Reshaping a nanobody against RsbW

The target was RsbW, an anti-sigma B factor from an unclassified member of the Actinomycetota. The binding site lay mostly on its helices, with small contributions from a loop and a strand.

The target sequence, possibly one domain of the protein: MDDYVKIDIPAKAEFVSLGRLALSGLLRSRGGYSEDALDDLKLALTEACSNSVRHAYDHDEGQVHLEFTVHSDRVTLLIRDEGGGFHEEDDDCPECRGFDGLHLAEGGMGMSIIRAVVDGFDLQKPNGGGTVLILTKHRDL

The starting nanobody, numbered sequentially along the chain: QVQLVETGGGLVQPGGSLRLSCTASGFISRFILVTWYRQAPGKQRELVAVIVPKTDLTNYTDSVRGRFTISRDNTKNMVYLQMNSLKPEDTAVYYCNVWLSDSWGQGTQVTVSS

This is the structural model for those sequences.
């Protein structure tokens, strides 16, 4: 039977650390993941949540929904928000142009960095809005 | 806590080059991320470049892409920022840091002027 943890955190930068602690605690108690793999997963989680925090920042407040599923051979992280992404990109907004260049001011790194540290990557944009990112990392111990 | 030391700054003319160095009190290869930031007078500190030591993946803010190169040398336990084609807008104090550290070094001043 797979272990499953679901956590909803406020879409604020200070709560991303709670998600990292939960992930670390879950995987350390289960075993099967090296410190390097844990660091990769914490980086990927932080980047994914930072994208969601930026979306909610543009639309007042919201939540980031985290689901950790530990399988026999891998862990899957699901990161979901209900934000709309960028609005008026057609308006030639200077802050909107600079936004992509700040991939890691306080933990925001581009999707290419997430892809580089995980084994599986799936990005979905449901018709009802929001973003769902599904990340997978295999056991290495 | 991580101790960080930046060196290599100085005065240079527009179009010139400088190489900044960053050392840390731990092994660079064990950090998740190493970053360079800069802060111009009266401005907020801004990201310049980042490296993931494990994979050597790098990224840059748009204003320096193609001109600056971040790299590392594990045998010397150093991270470098090679800065080419410098412009007056690059004038700032440059800092290196590691992911999630609240500790900052003194930084190194880069001044680009005629």
């Amino acid at each position: 039977m797979d272990d499953y943890v679901k956590i909803d955190i406020p879409a604020k930068a200070e709560f991303v650390s709670l998600g990292r602690l939960a992930l670390s605690g879950l995987l350390r108690s289960r075993g099967g993941y090296s410190e390097d793999a844990l660091d990769d997963l914490k980086l990927a989680l932080t980047e994914a949540c930072s994208n969601s925090v930026r979306h909610a920042y543009d639309h007042d407040e919201g939540q980031v929904h985290l689901e950790f599923t530990v399988h026999s051979d891998r862990v899957t992280l699901l990161i979901r928000d209900e934000g709309g992404g960028f609005h008026e990109e057609d308006d030639d907004c200077p802050e909107c142009r600079g936004f992509d260049g700040l991939h890691l001011a306080e933990g925001g790194m581009g999707m290419s960095i997430i892809r580089a540290v995980v084994d599986g990557f799936d990005l979905q944009k449901p018709n009802g809005g929001g973003t769902v990112l599904i990340l997978t990392k295999h056991r290495d111990l | 806590q991580v101790q960080l030391v930046e060196t290599g700054g100085g005065l240079v003319q527009p179009g010139g080059s400088l190489r900044l160095s960053c050392t840390a009190s731990g092994f660079i290869s064990r950090f998740i991320l190493v970053t360079w930031y800069r802060q111009a007078p009266g401005k907020q500190r801004e990201l310049v470049a980042v490296i993931v030591p494990k994979t050597d993946l790098t990224n840059y803010t748009d204003s320096v892409r193609g001109r600056f190169t971040i790299s590392r040398d594990n045998t010397k336990n150093m991270v470098y920022l090679q800065m080419n084609s410098l412009k007056p807008e690059d004038t700032a104090v440059y800092y290196c840091n590691v992911w999630l550290s609240d500790s900052w070094g003194q930084g190194t001043q880069v001044t680009v002027s005629s």

All structures and outcomes here were computed, not measured. Each mutant was built on, and compared with, the best design so far, called the template.

Binding was first evaluated for leucine 33 to isoleucine with lysine 54 to phenylalanine, a pair predicted to hurt it. In the template, the nanobody's Leu33 in CDR1 rested on the target's Leu43, while Lys54 in CDR2 formed a salt bridge with target Asp40. The mutant could not be placed reliably on the target. Phenylalanine cannot form that bridge, but either swap could have been responsible.

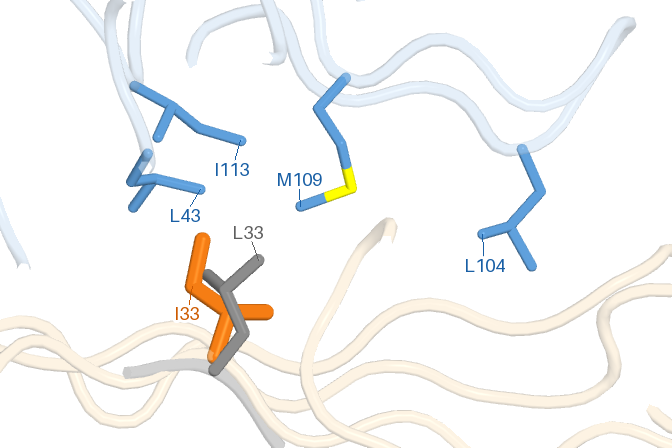
Leucine 33 to isoleucine, with the old side chain gray, the new one orange, and target Leu43, Leu104, Met109 and Ile113 blue. In every panel, a dashed line is a polar contact in that particular model; some don't hold up in repeat predictions, and the text doesn't count them.

Introduced into the template, valine 52 to serine and leucine 100 to arginine produced a predicted loss in binding. The nanobody's Val52 in CDR2 had no steady partner, but Leu100 in CDR3 leaned on target Arg20. No convincing complex emerged, perhaps because the new arginine brought two positive charges together.

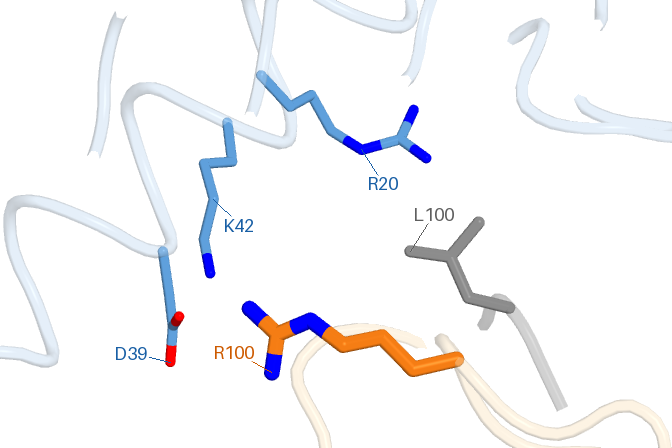
Leucine 100 to arginine, overlaid on the earlier pose beside target Arg20, Asp39 and Lys42.

For valine 52 to leucine with proline 53 to alanine, predicted binding was up. The nanobody shifted, and its Leu52 reached target Val117, while position 53 still made no lasting contact. Leucine is one carbon longer than valine, which may have closed a hydrophobic gap. This mutant became the template.

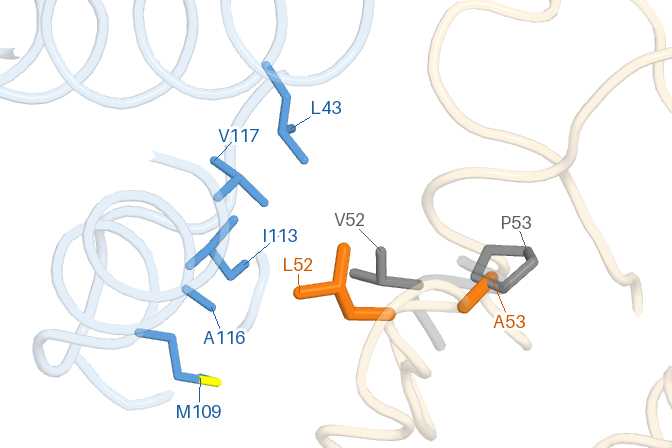
Valine 52 to leucine and proline 53 to alanine, with target Ile113, Ala116 and Val117.

Modelled binding after changing leucine 52 back to valine was weaker. The pose moved, and the shorter side chain met target Ile113 instead of Val117. Since the nanobody kept Ala53, this reversal showed that the leucine itself mattered, and it stayed.

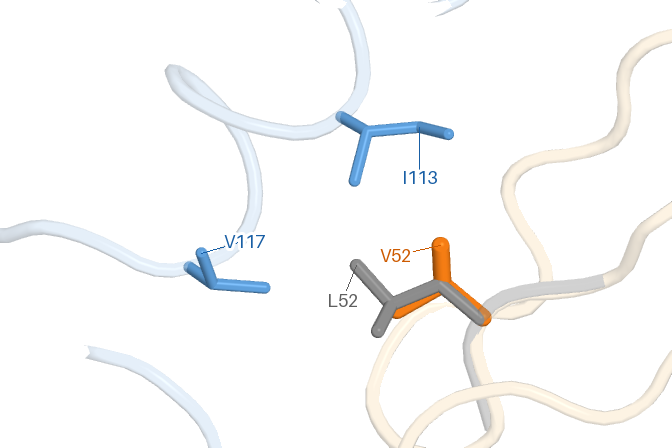
Leucine 52 to valine near target Ile113 and Val117, with the old binder overlaid on the new pose.

Leucine 52 to alanine with threonine 55 to asparagine was evaluated next, and it hurt predicted binding badly. The nanobody's Leu52 had sat against target Val117, whereas its Thr55 only grazed target Ala116. The mutant had no dependable pose. Stripping away most of the leucine was a likely cause, though the asparagine may have contributed.

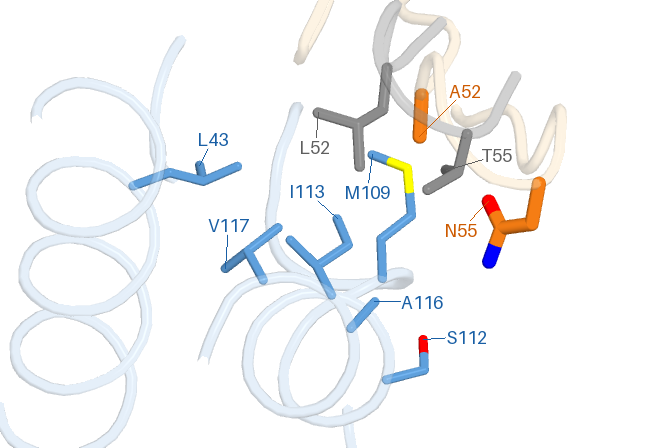
Leucine 52 to alanine and threonine 55 to asparagine, with target Ser112, Ile113, Ala116 and Val117.

On its own, isoleucine 32 to aspartate produced a large loss in computed binding. Ile32 in CDR1 had nestled against target Asp39 and Leu43, and without it the nanobody found no clear fit. Aspartate probably both repelled the acid and offered the leucine little nonpolar surface.

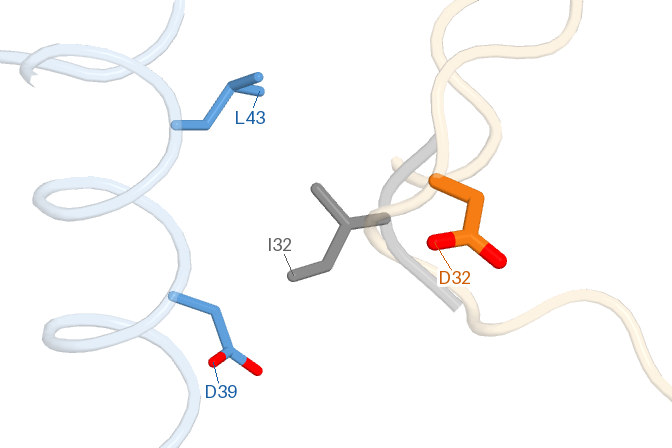
Isoleucine 32 to aspartate beside target Asp39 and Leu43.

For leucine 52 to phenylalanine with leucine 100 to isoleucine, predicted binding was down. The new ring spread across target Ile113, Ala116 and Val117. The nanobody's Arg30 also gained a salt bridge to target Asp40 and a hydrogen bond to the backbone of Asp36. Its Ile100, however, left target Arg20 and merely brushed Asp39. That loss or the ring's bulk may have outweighed the gains, but the contacts did not settle it.

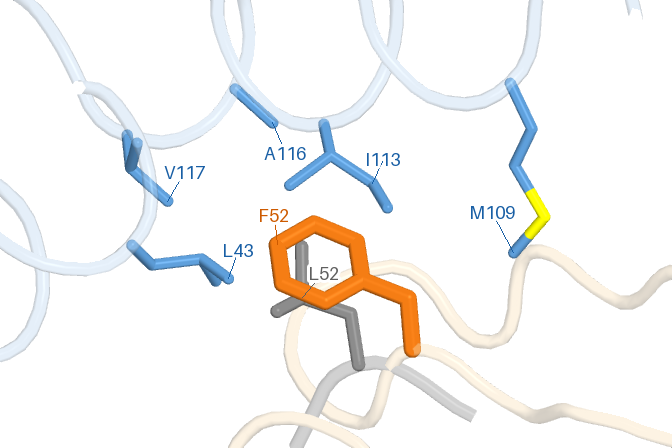
Leucine 52 to phenylalanine, with target Ile113, Ala116 and Val117.

Modelled binding after leucine 33 to tyrosine and leucine 57 to aspartate was far weaker. Both nanobody leucines had lightly touched target Ile113, and Leu57 in CDR2 also skimmed target Ser112. The mutant's placement was uncertain. A bulky ring or a charge may have been hard to accommodate on this largely nonpolar patch.

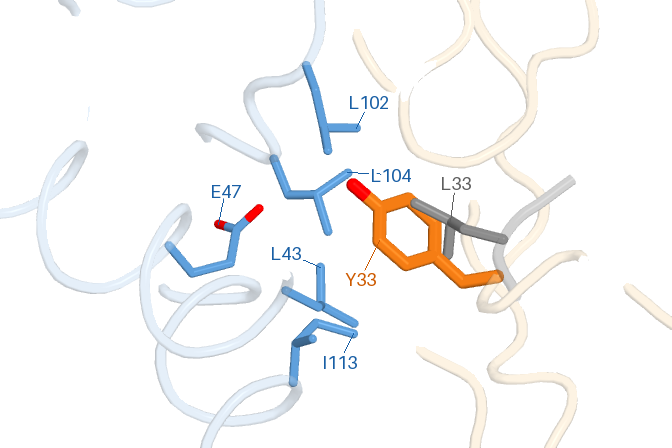
Leucine 33 to tyrosine among target Leu43, Glu47, Leu104 and Ile113.

Binding was also evaluated for leucine 33 to glutamate with leucine 57 to proline, which were predicted to hurt it severely. The same light contacts were at stake, and again no trustworthy complex formed. Burying glutamate is costly and proline constrains the backbone, so either could explain the result.

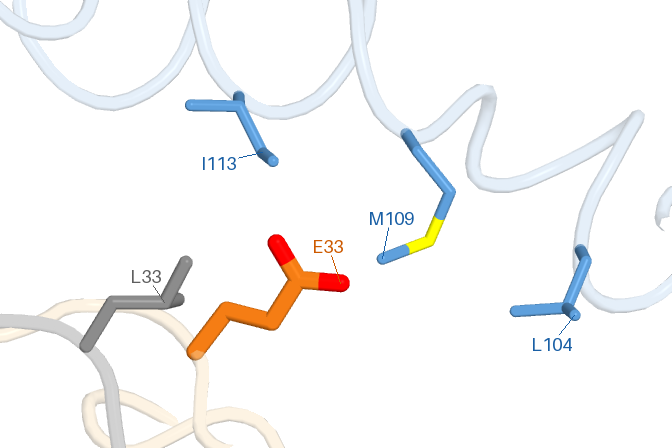
Leucine 33 to glutamate near target Leu104, Met109 and Ile113.

Introduced together, leucine 57 to proline and asparagine 59 to tyrosine produced a predicted loss in binding. The nanobody's Asn59 had lain against target Met109, near its Leu57's light hold on target Ser112 and Ile113. With no reliable structure for the mutant, backbone strain and crowding remained guesses.

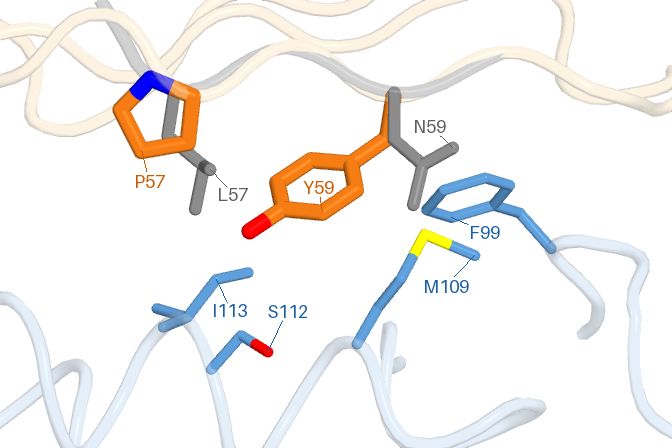
Asparagine 59 to tyrosine and leucine 57 to proline, overlaid on the earlier pose with target Phe99, Met109, Ser112 and Ile113.

For tryptophan 99 to phenylalanine, computed binding was up. This CDR3 position met target Lys42, Leu43 and Thr46 both before and after. The pose shifted, however, and the nanobody's Leu57 settled more firmly on target Ile113. The smaller ring may have let the whole nanobody seat better. The swap joined the template.

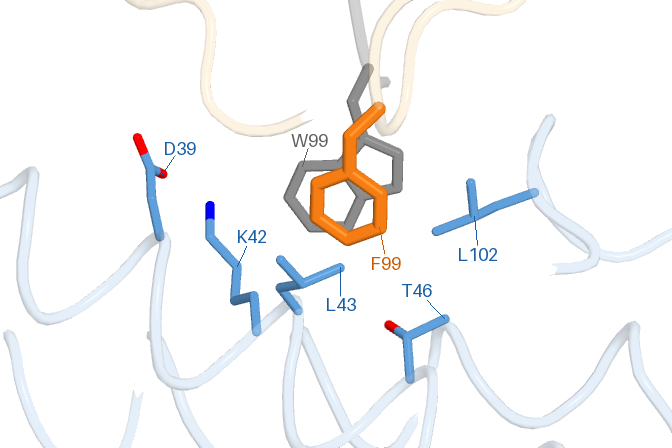
Tryptophan 99 to phenylalanine, with target Lys42, Leu43 and Thr46.

Predicted binding after arginine 30 to histidine and leucine 57 to isoleucine was weaker. Arg30 in CDR1 had formed salt bridges with target Glu35, Asp36 and Asp39, but the shorter, mostly neutral histidine hardly reached the two aspartates. The nanobody's Ile57 traded target Ser112 and Ile113 for a glancing contact with Ala116. A new contact between its Leu52 and target Ile113 apparently could not compensate.

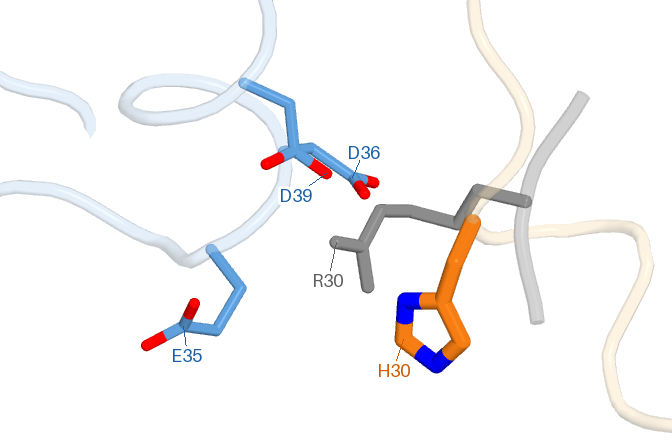
Arginine 30 to histidine beside target Glu35, Asp36 and Asp39.

When evaluated, arginine 30 to threonine with leucine 57 to histidine hurt modelled binding. The nanobody's Thr30 made no steady contact, and its His57 replaced packing on target Ser112 and Ile113 with a hydrogen bond to that serine. This was probably poor payment for the lost salt bridges and nonpolar contact.

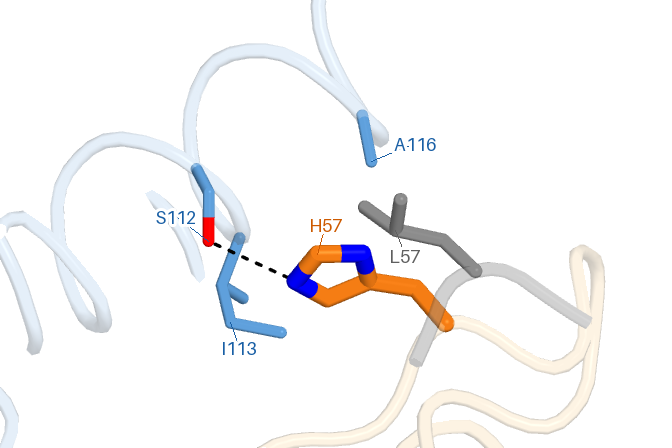
Leucine 57 to histidine near target Ser112, Ile113 and Ala116.

Introduced into the template, leucine 100 to tyrosine produced a loss in predicted binding. The tyrosine kept target Arg20 and added Lys42, while the pose shifted and the nanobody's Leu52 picked up target Ile113. These added contacts did not explain the decline.

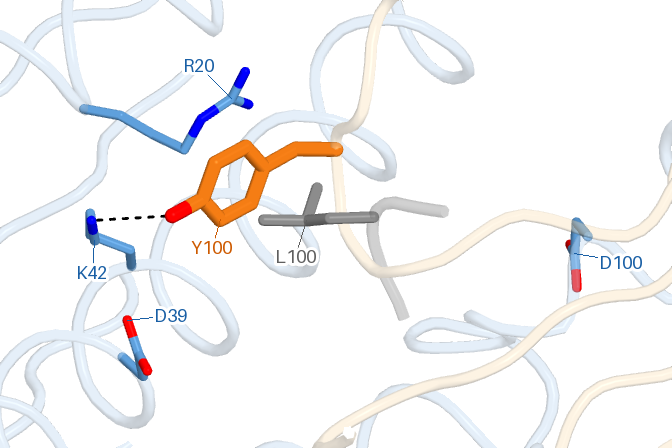
Leucine 100 to tyrosine, with target Arg20, Asp39 and Lys42.

For isoleucine 28 to lysine with isoleucine 32 to leucine, predicted binding was sharply up. Position 28 in CDR1 had no steady contact either way, while the nanobody's Leu32 kept target Asp39 and Leu43 but left Asp40. In the shifted pose, its Ser29 gained a hydrogen bond to target Asp39, and its Arg30 lost the salt bridge there. Its Leu57 and Leu100 also came off target Ile113 and Arg20, respectively. Leucine's shape may have reseated the loop, or lysine may have suited the acidic surface from a distance, but neither was tested alone. Both were kept.

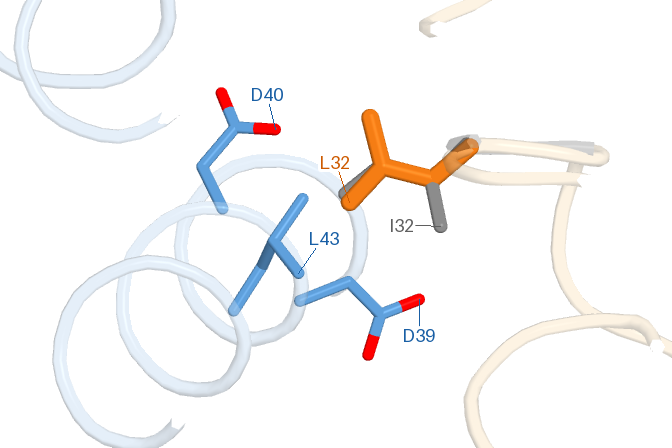
Isoleucine 32 to leucine beside target Asp39, Asp40 and Leu43.

That mutant was the best design overall, carrying Lys28, Leu32, Leu52, Ala53 and Phe99. Its interface was modelled with confidence, and its predicted binding was far stronger than at the start.

The final sequence: QVQLVETGGGLVQPGGSLRLSCTASGFKSRFLLVTWYRQAPGKQRELVAVILAKTDLTNYTDSVRGRFTISRDNTKNMVYLQMNSLKPEDTAVYYCNVFLSDSWGQGTQVTVSS

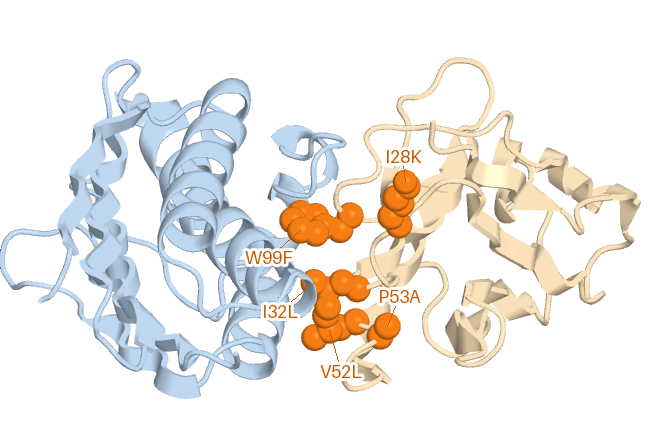
The final complex, with the target pale blue, the nanobody pale orange and the side chains that differ from the start as orange spheres.

The predictions favored a binder with a well-fitted hydrophobic core. The nanobody's Leu32, Leu33 and Phe99 gathered around target Leu43, its Leu52 reached target Val117, and its Val50, Leu57 and Asn59 covered target Met109. Framework residues Tyr37 and Trp104, never varied, met the target's own Phe99. Single swaps favored leucine over valine at binder position 52, phenylalanine over tryptophan at 99, and leucine over tyrosine at 100.

Beside that core, the favored design met target Asp36, Asp39 and Asp40 with a hydrogen bond donor and positive charges: Ser29, Arg30 and Lys54. The predictions argued against an acid at binder position 32 and, less certainly because those swaps came in pairs, against removing the charges at 30 and 54 or replacing the leucines at 33 and 57. They favored medium-sized nonpolar side chains in the core and positive ones along the acidic edge, with no reliable reward for added bulk.